User: The target is a bacterial HTH merR-type domain-containing protein: MAYNPNKELKLYYSIGEVAKMFDVNESLLRYWEKEFPFISPKKAGGNIRQYRKEDIENIRLVYHLVKEKGMTLQGARQKLKMNRETTVRTTEILDRLKLIREELVSMRKELDYLT

The starting binder is a nanobody: QVQLVESGGGLVQAGGSLRLSCAVSGRTSSEDAMGWFRQAPGKEREFVATILGSDGIPLYADSVKGRFTISRDTAKNMVFLQMNSLKIEDTALYYCAVLRPENIRLGTSPSEFDYWGQGTQVTVSS

Co-folded model of the target and the binder:
Amino acid sequence: MAYNPNKELKLYYSIGEVAKMFDVNESLLRYWEKEFPFISPKKAGGNIRQYRKEDIENIRLVYHLVKEKGMTLQGARQKLKMNRETTVRTTEILDRLKLIREELVSMRKELDYLT
Amino acid sequence: QVQLVESGGGLVQAGGSLRLSCAVSGRTSSEDAMGWFRQAPGKEREFVATILGSDGIPLYADSVKGRFTISRDTAKNMVFLQMNSLKIEDTALYYCAVLRPENIRLGTSPSEFDYWGQGTQVTVSS
């Protein structure tokens, strides 16, 4: 088996890579950085953004509130001011519950097939 | 309470350029987002470009990136769309729209935008 260097863990992601992860404009990410100060990727040479895992998770939180919950940016800012850790925990719990539900549906289908 | 008047549409050959203008009046703010959308006959209104906030942060549809440039003159309450390398597929009625900052979600959906102009026709010929 050949070693594939493209499978190395990345320390940094480009704005283009992150924009593709969330299917959004690169410029929207730049706008979110202005609206959400806790999203603060480092800028190499002052102009080239380098997103770390922490930055991507912060962007995912905003994406969840705006896209999945339908909040405006203003509404998301207000919610995050109140309790960022609680919001992240709730998102993780909902993701886990979705996976558990999918597993239970699969098991039910298998049981129905056997009976 | 916001009025928008588009201008600059017309007939142009493929590969050519046009510059659309939108004059915005009424109760406006430098923090409003302004956008351009287009609608071809028989199709839904689609996102073209939005300029966010007073800093002028632009968003573009993939189909127009690199060819179109949105800009604004905050002092004159105007927004512009410079359209270069026009294609036949760009033929549409182009609408200017305003999005209040408190209503911003993604900045690309027609349902987010509060006020609309009447549109200006852009026709690209072969």

Where do they meet?

Expert: The target offers helical residues, including Ser27, Leu28, Tyr31, Lys34, Val66 and Leu73, and loop residues such as Asn25, Met71 and Thr72. The nanobody's CDR2 loop lies along target residues 25 to 34, while CDR3 reaches Tyr31 and residues 66 to 73. Numbering is sequential along each chain, with no antibody scheme. All structures and outcomes here come from prediction, not measurement.

User: With the starting nanobody as the template, what does p.Leu52Val + p.Leu106Trp do?

Expert: Predicted affinity is about level, so the template stays. In CDR2, valine keeps leucine's contact with target Tyr31. In CDR3, Leu106 touches only target Val66, whereas tryptophan also reaches Leu28, Trp32, Tyr63 and Lys67. Meanwhile, binder Leu59 loses touch with target Asn25. The changes may both be neutral, or they may cancel.

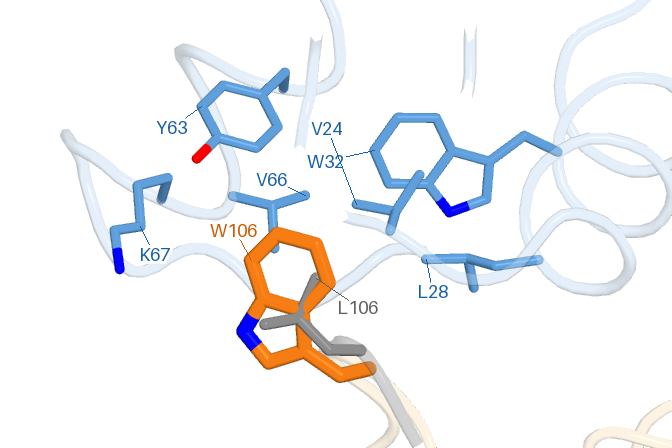
The p.Leu106Trp change, with the old side chain gray, the new one orange, and target residues including Trp32, Tyr63 and Val66 blue. Here and below, any dashes link polar atoms that lie close in one sampled model; the discussion ignores those that don't recur across predictions.

User: What about p.Gly53Leu + p.Glu102Thr?

Expert: Predicted affinity falls sharply. In the template, CDR2's Gly53 makes no lasting contact, and CDR3's Glu102 only grazes target Thr72 and Gln74. The variant cannot be placed reliably on the target. Such sparse contacts don't explain the loss, though either change might disturb a loop's shape.

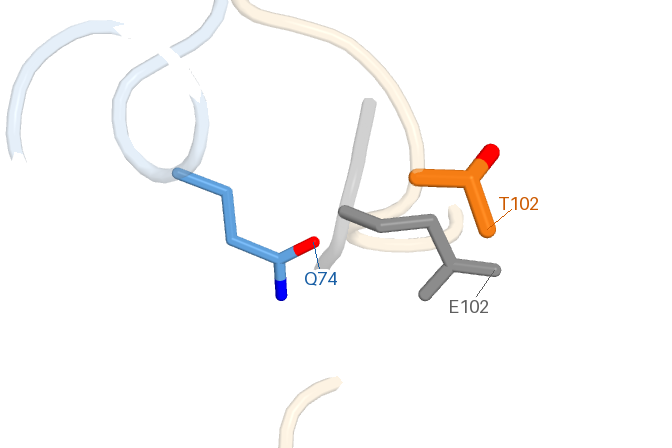
The p.Glu102Thr change near target Gln74, with the variant overlaid on the template's pose.

User: And p.Leu106Trp alone?

Expert: This design is expected to be a stronger binder and becomes the template. Position 106 again extends from target Val66 to Leu28, Trp32, Tyr63 and Lys67. The broad indole ring probably fills a largely hydrophobic patch that leucine cannot span. In hindsight, Val52 seems to cancel this gain in the earlier pair.

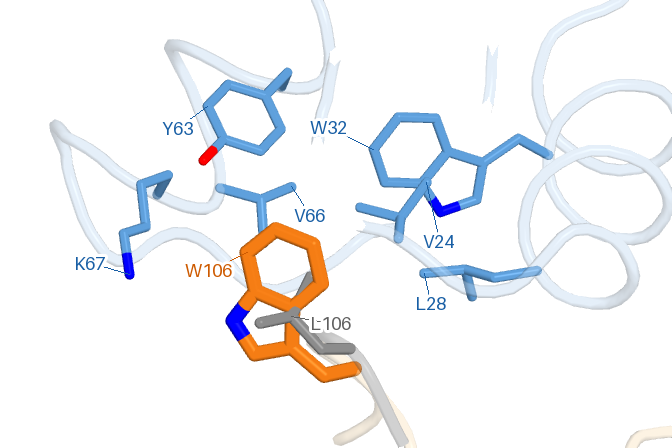
The p.Leu106Trp change among target Val24, Leu28, Trp32, Tyr63, Val66 and Lys67.

User: How does p.Ile57Leu + p.Arg105Lys fare?

Expert: Predicted affinity rises, and both changes enter the template. In CDR2, residue 57 stays against target Tyr31 but trades Ser27 for Arg30. In CDR3, lysine keeps arginine's contacts with target Met71 and Thr72, adds Val66, and hydrogen-bonds to the backbone of Gly70. An amine suits a loop's free carbonyl, but neither change can be credited separately.

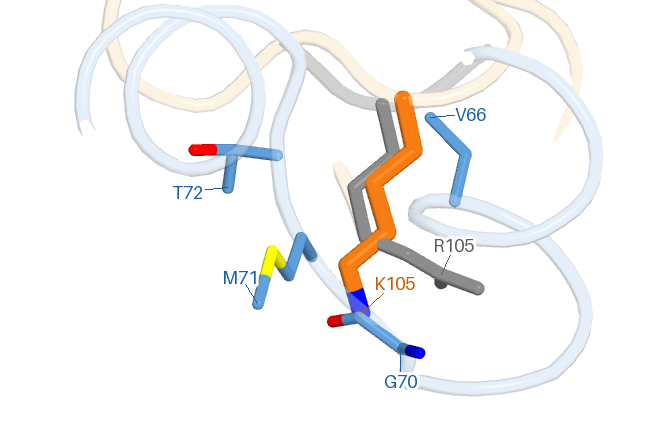
The p.Arg105Lys change beside target Val66, Gly70, Met71 and Thr72.

User: What follows from p.Asp55Glu + p.Pro58Ser + p.Leu59Thr?

Expert: The design is far inferior by the score. Within CDR2, residue 55 retains its salt bridge to target Lys34, and residue 58 its backbone hydrogen bond to Ser27. Leu59 rests against target Asn25, Ser27 and Leu28, while threonine keeps Asn25 and hydrogen-bonds to Ser27 but loses Leu28. That lost nonpolar contact is one possible cause.

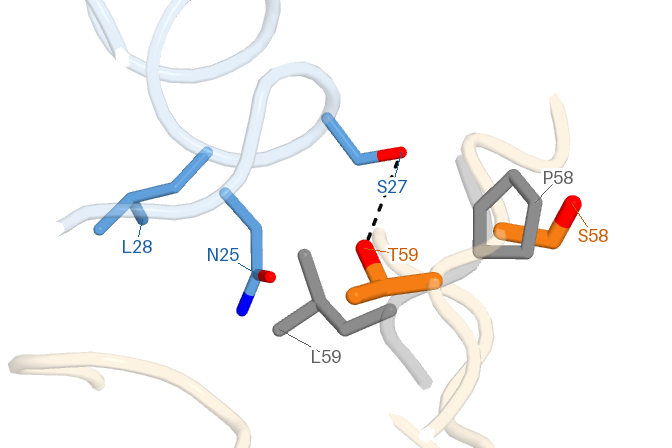
The p.Pro58Ser + p.Leu59Thr changes with target Asn25, Ser27 and Leu28.

User: What does p.Leu59Thr do by itself?

Expert: It is expected to reduce affinity greatly. Threonine again gives up target Leu28 and gains a hydrogen bond to Ser27. Elsewhere, binder Glu31 gains a salt bridge to target Lys34, and binder Lys105 loses target Val66. This change alone suffices for a large loss, suggesting that the polar contacts cannot replace leucine's hydrophobic packing.

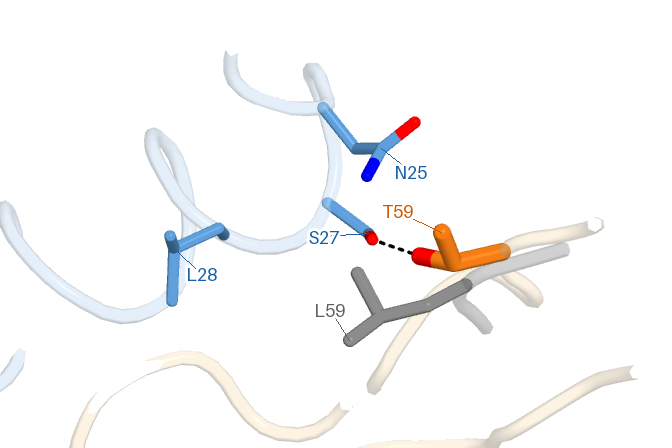
The p.Leu59Thr change against target Asn25, Ser27 and Leu28.

User: How about p.Trp106Gly?

Expert: A much weaker binder is expected. The template's tryptophan contacts target Val24, Leu28, Trp32, Tyr63, Val66 and Lys67, and with glycine no dependable complex emerges. Removing the side chain presumably leaves that patch uncovered and may loosen CDR3.

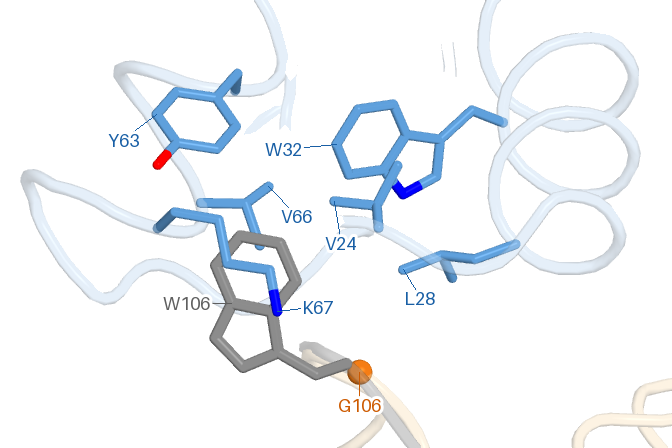
The p.Trp106Gly change amid target residues including Leu28, Trp32 and Tyr63.

User: And p.Leu57Ile + p.Trp106Leu?

Expert: Predicted affinity falls steeply. Both positions return to their starting residues, with Ile57 trading target Arg30 for Ser27, and Leu106 reaching only target Trp32 and Val66. Binder Tyr60 gains a backbone hydrogen bond to target Asn25, and Lys105 shifts its packing from target Val66 to Gly70. The smaller footprint at 106 is the likeliest cause, although Ile57 may contribute.

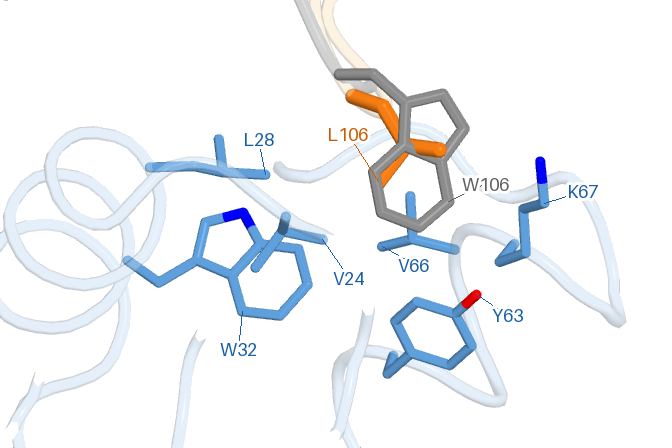
The p.Trp106Leu change facing target residues including Trp32, Tyr63 and Val66.

User: What happens with p.Asp55Tyr + p.Leu59Thr + p.Ile104Leu?

Expert: By the score, it is far inferior to the template. There, Asp55 pairs with target Lys34, and Ile104 lies against target Tyr31 and Leu73, forming a backbone-to-backbone hydrogen bond with the latter. The variant's placement is too uncertain to read new contacts. Since Thr59 is already costly alone, this says little about the other two changes.

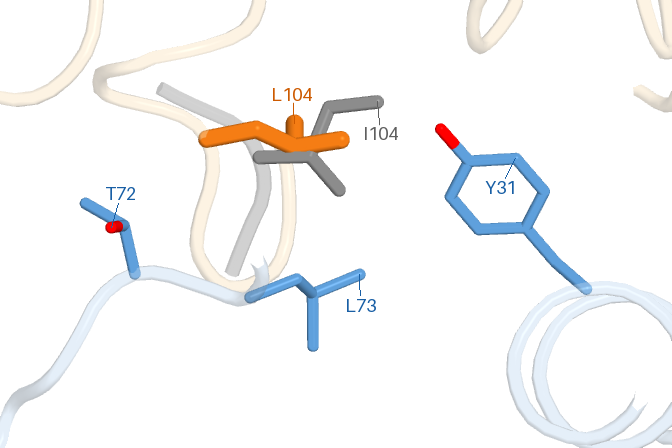
The p.Ile104Leu change near target Tyr31, Thr72 and Leu73.

User: What is the effect of p.Leu57Val + p.Leu99Gly?

Expert: The pair is expected to reduce affinity substantially, and no clear binding arrangement emerges. Valine may be too short to match Leu57's contacts with target Arg30 and Tyr31. Binder Leu99 has no consistent target contact but might support CDR3 from within. The two effects cannot be separated.

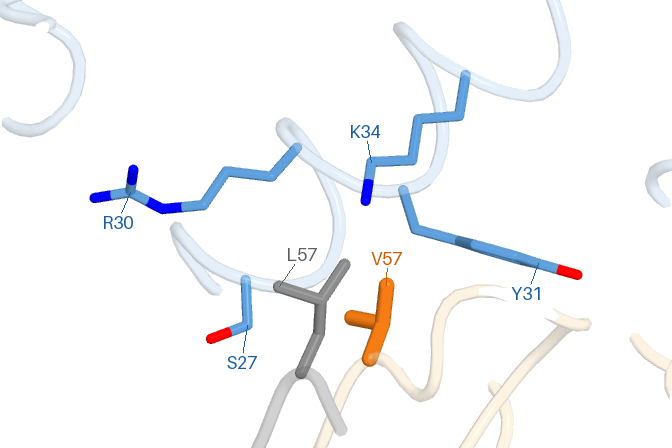
The p.Leu57Val change alongside target Ser27, Arg30, Tyr31 and Lys34.

User: And p.Pro58Leu + p.Asn103Phe?

Expert: Predicted affinity falls a long way. Residue 58 keeps its backbone hydrogen bond to target Ser27, and CDR3's residue 103 still only brushes target Thr72, so the contacts offer no explanation. Losing proline's rigidity or exposing a greasy ring might be responsible.

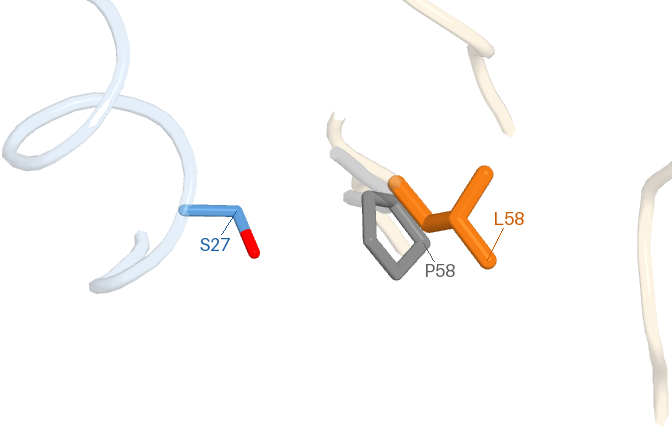
The p.Pro58Leu change next to target Ser27.

User: How does p.Leu52Lys + p.Pro58Arg + p.Ile104Val compare?

Expert: It is expected to be a far weaker binder. In the template, Leu52 touches target Leu28 and Tyr31, Pro58 bonds to target Ser27, and Ile104 meets target Tyr31 and Leu73. The variant has no trustworthy placement. Two new positive charges may suit this helix poorly, as it already carries Arg30 and Lys34, and valine offers less packing surface.

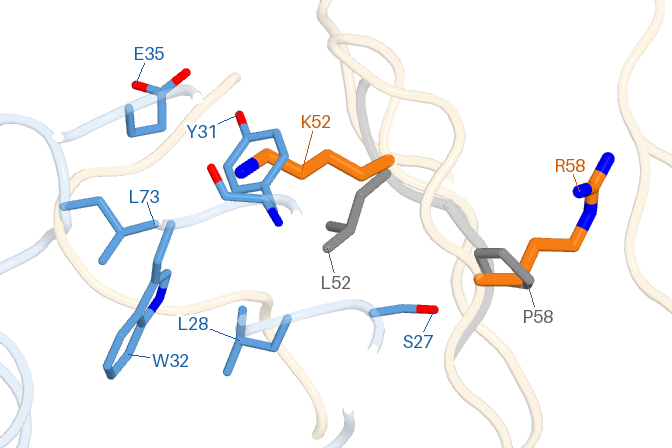
The p.Leu52Lys + p.Pro58Arg changes overlaid on the template's pose, near target Ser27, Leu28, Tyr31 and Glu35.

User: What does p.Ile104Phe do?

Expert: Predicted affinity falls. Phenylalanine preserves the contacts with target Tyr31 and Leu73, including the backbone bond, and adds Leu28. The contacts alone don't explain the decline, but the flat ring may fit less comfortably than branched isoleucine.

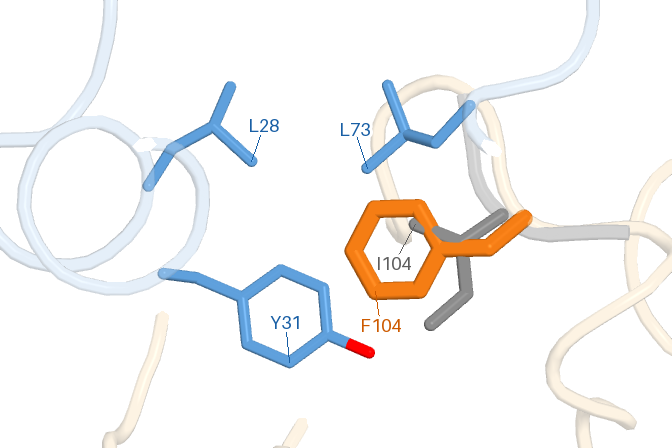
The p.Ile104Phe change among target Leu28, Tyr31 and Leu73.

User: What about p.Trp106Gln?

Expert: This design is far inferior by the score and has no well-defined position on the target. Glutamine is smaller and more polar than tryptophan, so it probably cannot reproduce the packing around target Trp32, Tyr63 and Val66. Together with glycine and leucine, it points to a need for broad nonpolar surface here.

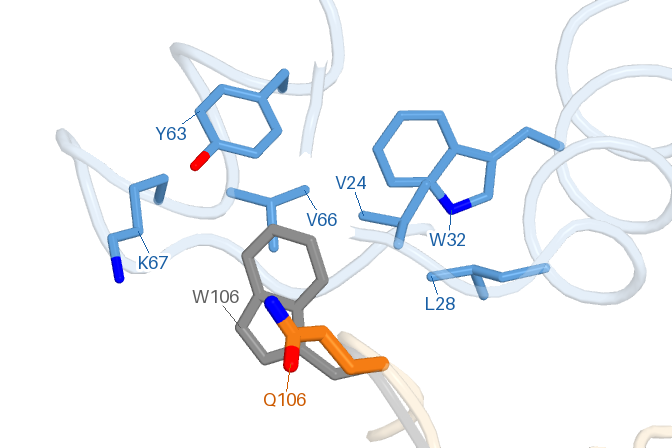
The p.Trp106Gln change superimposed on the template's pose, near target Trp32, Tyr63 and Val66.

User: And p.Ser54Gly + p.Asp55Pro + p.Leu57Tyr?

Expert: These changes are expected to enhance affinity, and all three join the template. Tyr57 keeps leucine's contacts with target Arg30 and Tyr31 and adds Ser27 and Lys34. Gly54 skims target Lys34, where serine has no steady contact. Pro55 gives up aspartate's salt bridge to that lysine, while Glu31 in the binder's CDR1 forms one. Binder Lys105 loses target Val66. Tyrosine's wider coverage of the helix may help, as may a turn reshaped by glycine and proline, but their shares are unknown.

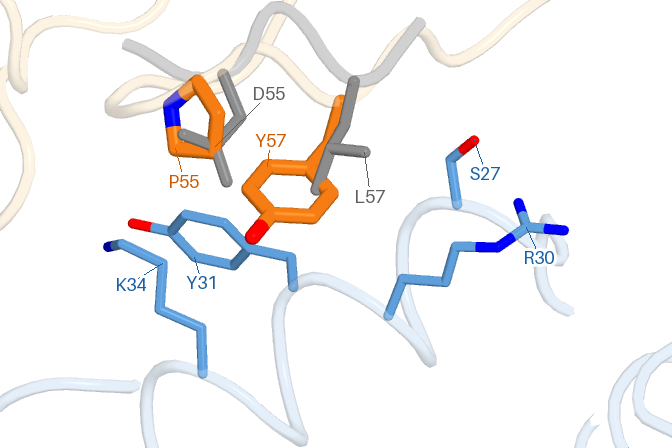
The p.Asp55Pro + p.Leu57Tyr changes with target Ser27, Arg30, Tyr31 and Lys34.

User: What comes of p.Leu59Glu + p.Asn103Arg?

Expert: Predicted affinity falls heavily, leaving no reliable model of the complex. The template's Leu59 sits against target Asn25, Ser27 and Leu28, while Asn103 scarcely meets target Thr72. A carboxylate beside Leu28 is plausibly unfavorable, echoing the threonine result, though Arg103 may also matter.

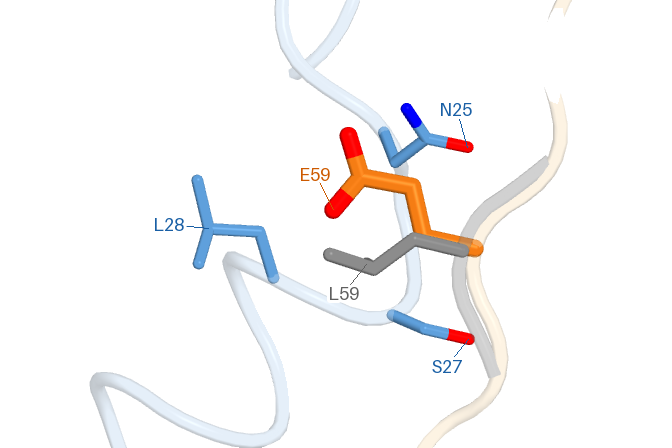
The p.Leu59Glu change overlaid on the template's pose, beside target Asn25, Ser27 and Leu28.

User: How does p.Ile104Phe fare on this template?

Expert: It is again inferior by the score. As before, the ring adds target Leu28 while retaining Tyr31, Leu73 and the backbone bond. The same result with two versions of CDR2 suggests that shape matters more here than an extra contact.

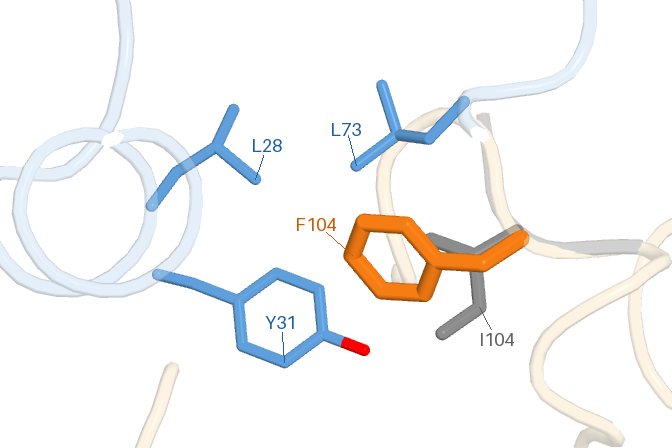
The p.Ile104Phe change beside target Leu28, Tyr31 and Leu73.

User: Which design is best overall?

Expert: It carries p.Ser54Gly + p.Asp55Pro + p.Ile57Tyr + p.Arg105Lys + p.Leu106Trp. Its interface is modelled with confidence, and it is expected to be a much stronger binder than the starting nanobody.

Its sequence is: QVQLVESGGGLVQAGGSLRLSCAVSGRTSSEDAMGWFRQAPGKEREFVATILGGPGYPLYADSVKGRFTISRDTAKNMVFLQMNSLKIEDTALYYCAVLRPENIKWGTSPSEFDYWGQGTQVTVSS

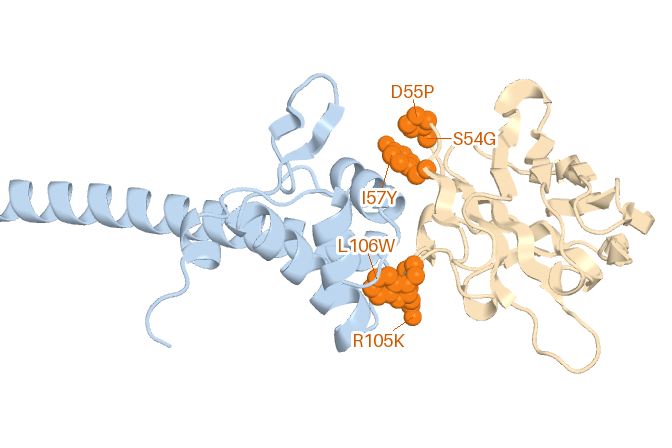
The whole final complex, with the target pale blue, the binder pale orange, and side chains that differ from the start as orange spheres.

User: What does this target want from a binder?

Expert: In CDR3, the predictions favor tryptophan at 106, covering the patch around target Trp32, Tyr63 and Val66, and isoleucine over phenylalanine at 104, against target Tyr31 and Leu73. In CDR2, they favor leucine at 59 beside target Leu28, and apparently leucine at 52 beside target Tyr31. Tyr57 along the target helix, the Gly54 and Pro55 pair, and Lys105 bonding to target Gly70 are supported only as parts of combined changes.

Around this core, binder Glu31 pairs with target Lys34, and backbone hydrogen bonds link binder Pro58, Tyr60, Glu102 and Ile104 to target Ser27, Asn25, Thr72 and Leu73, respectively.

The predictions argue against smaller or polar residues at 106 and polar ones at 59. They also suggest caution at binder positions 53, 58, 99, 102 and 103, where side chains contact the target little, yet every combination that alters one fares much worse.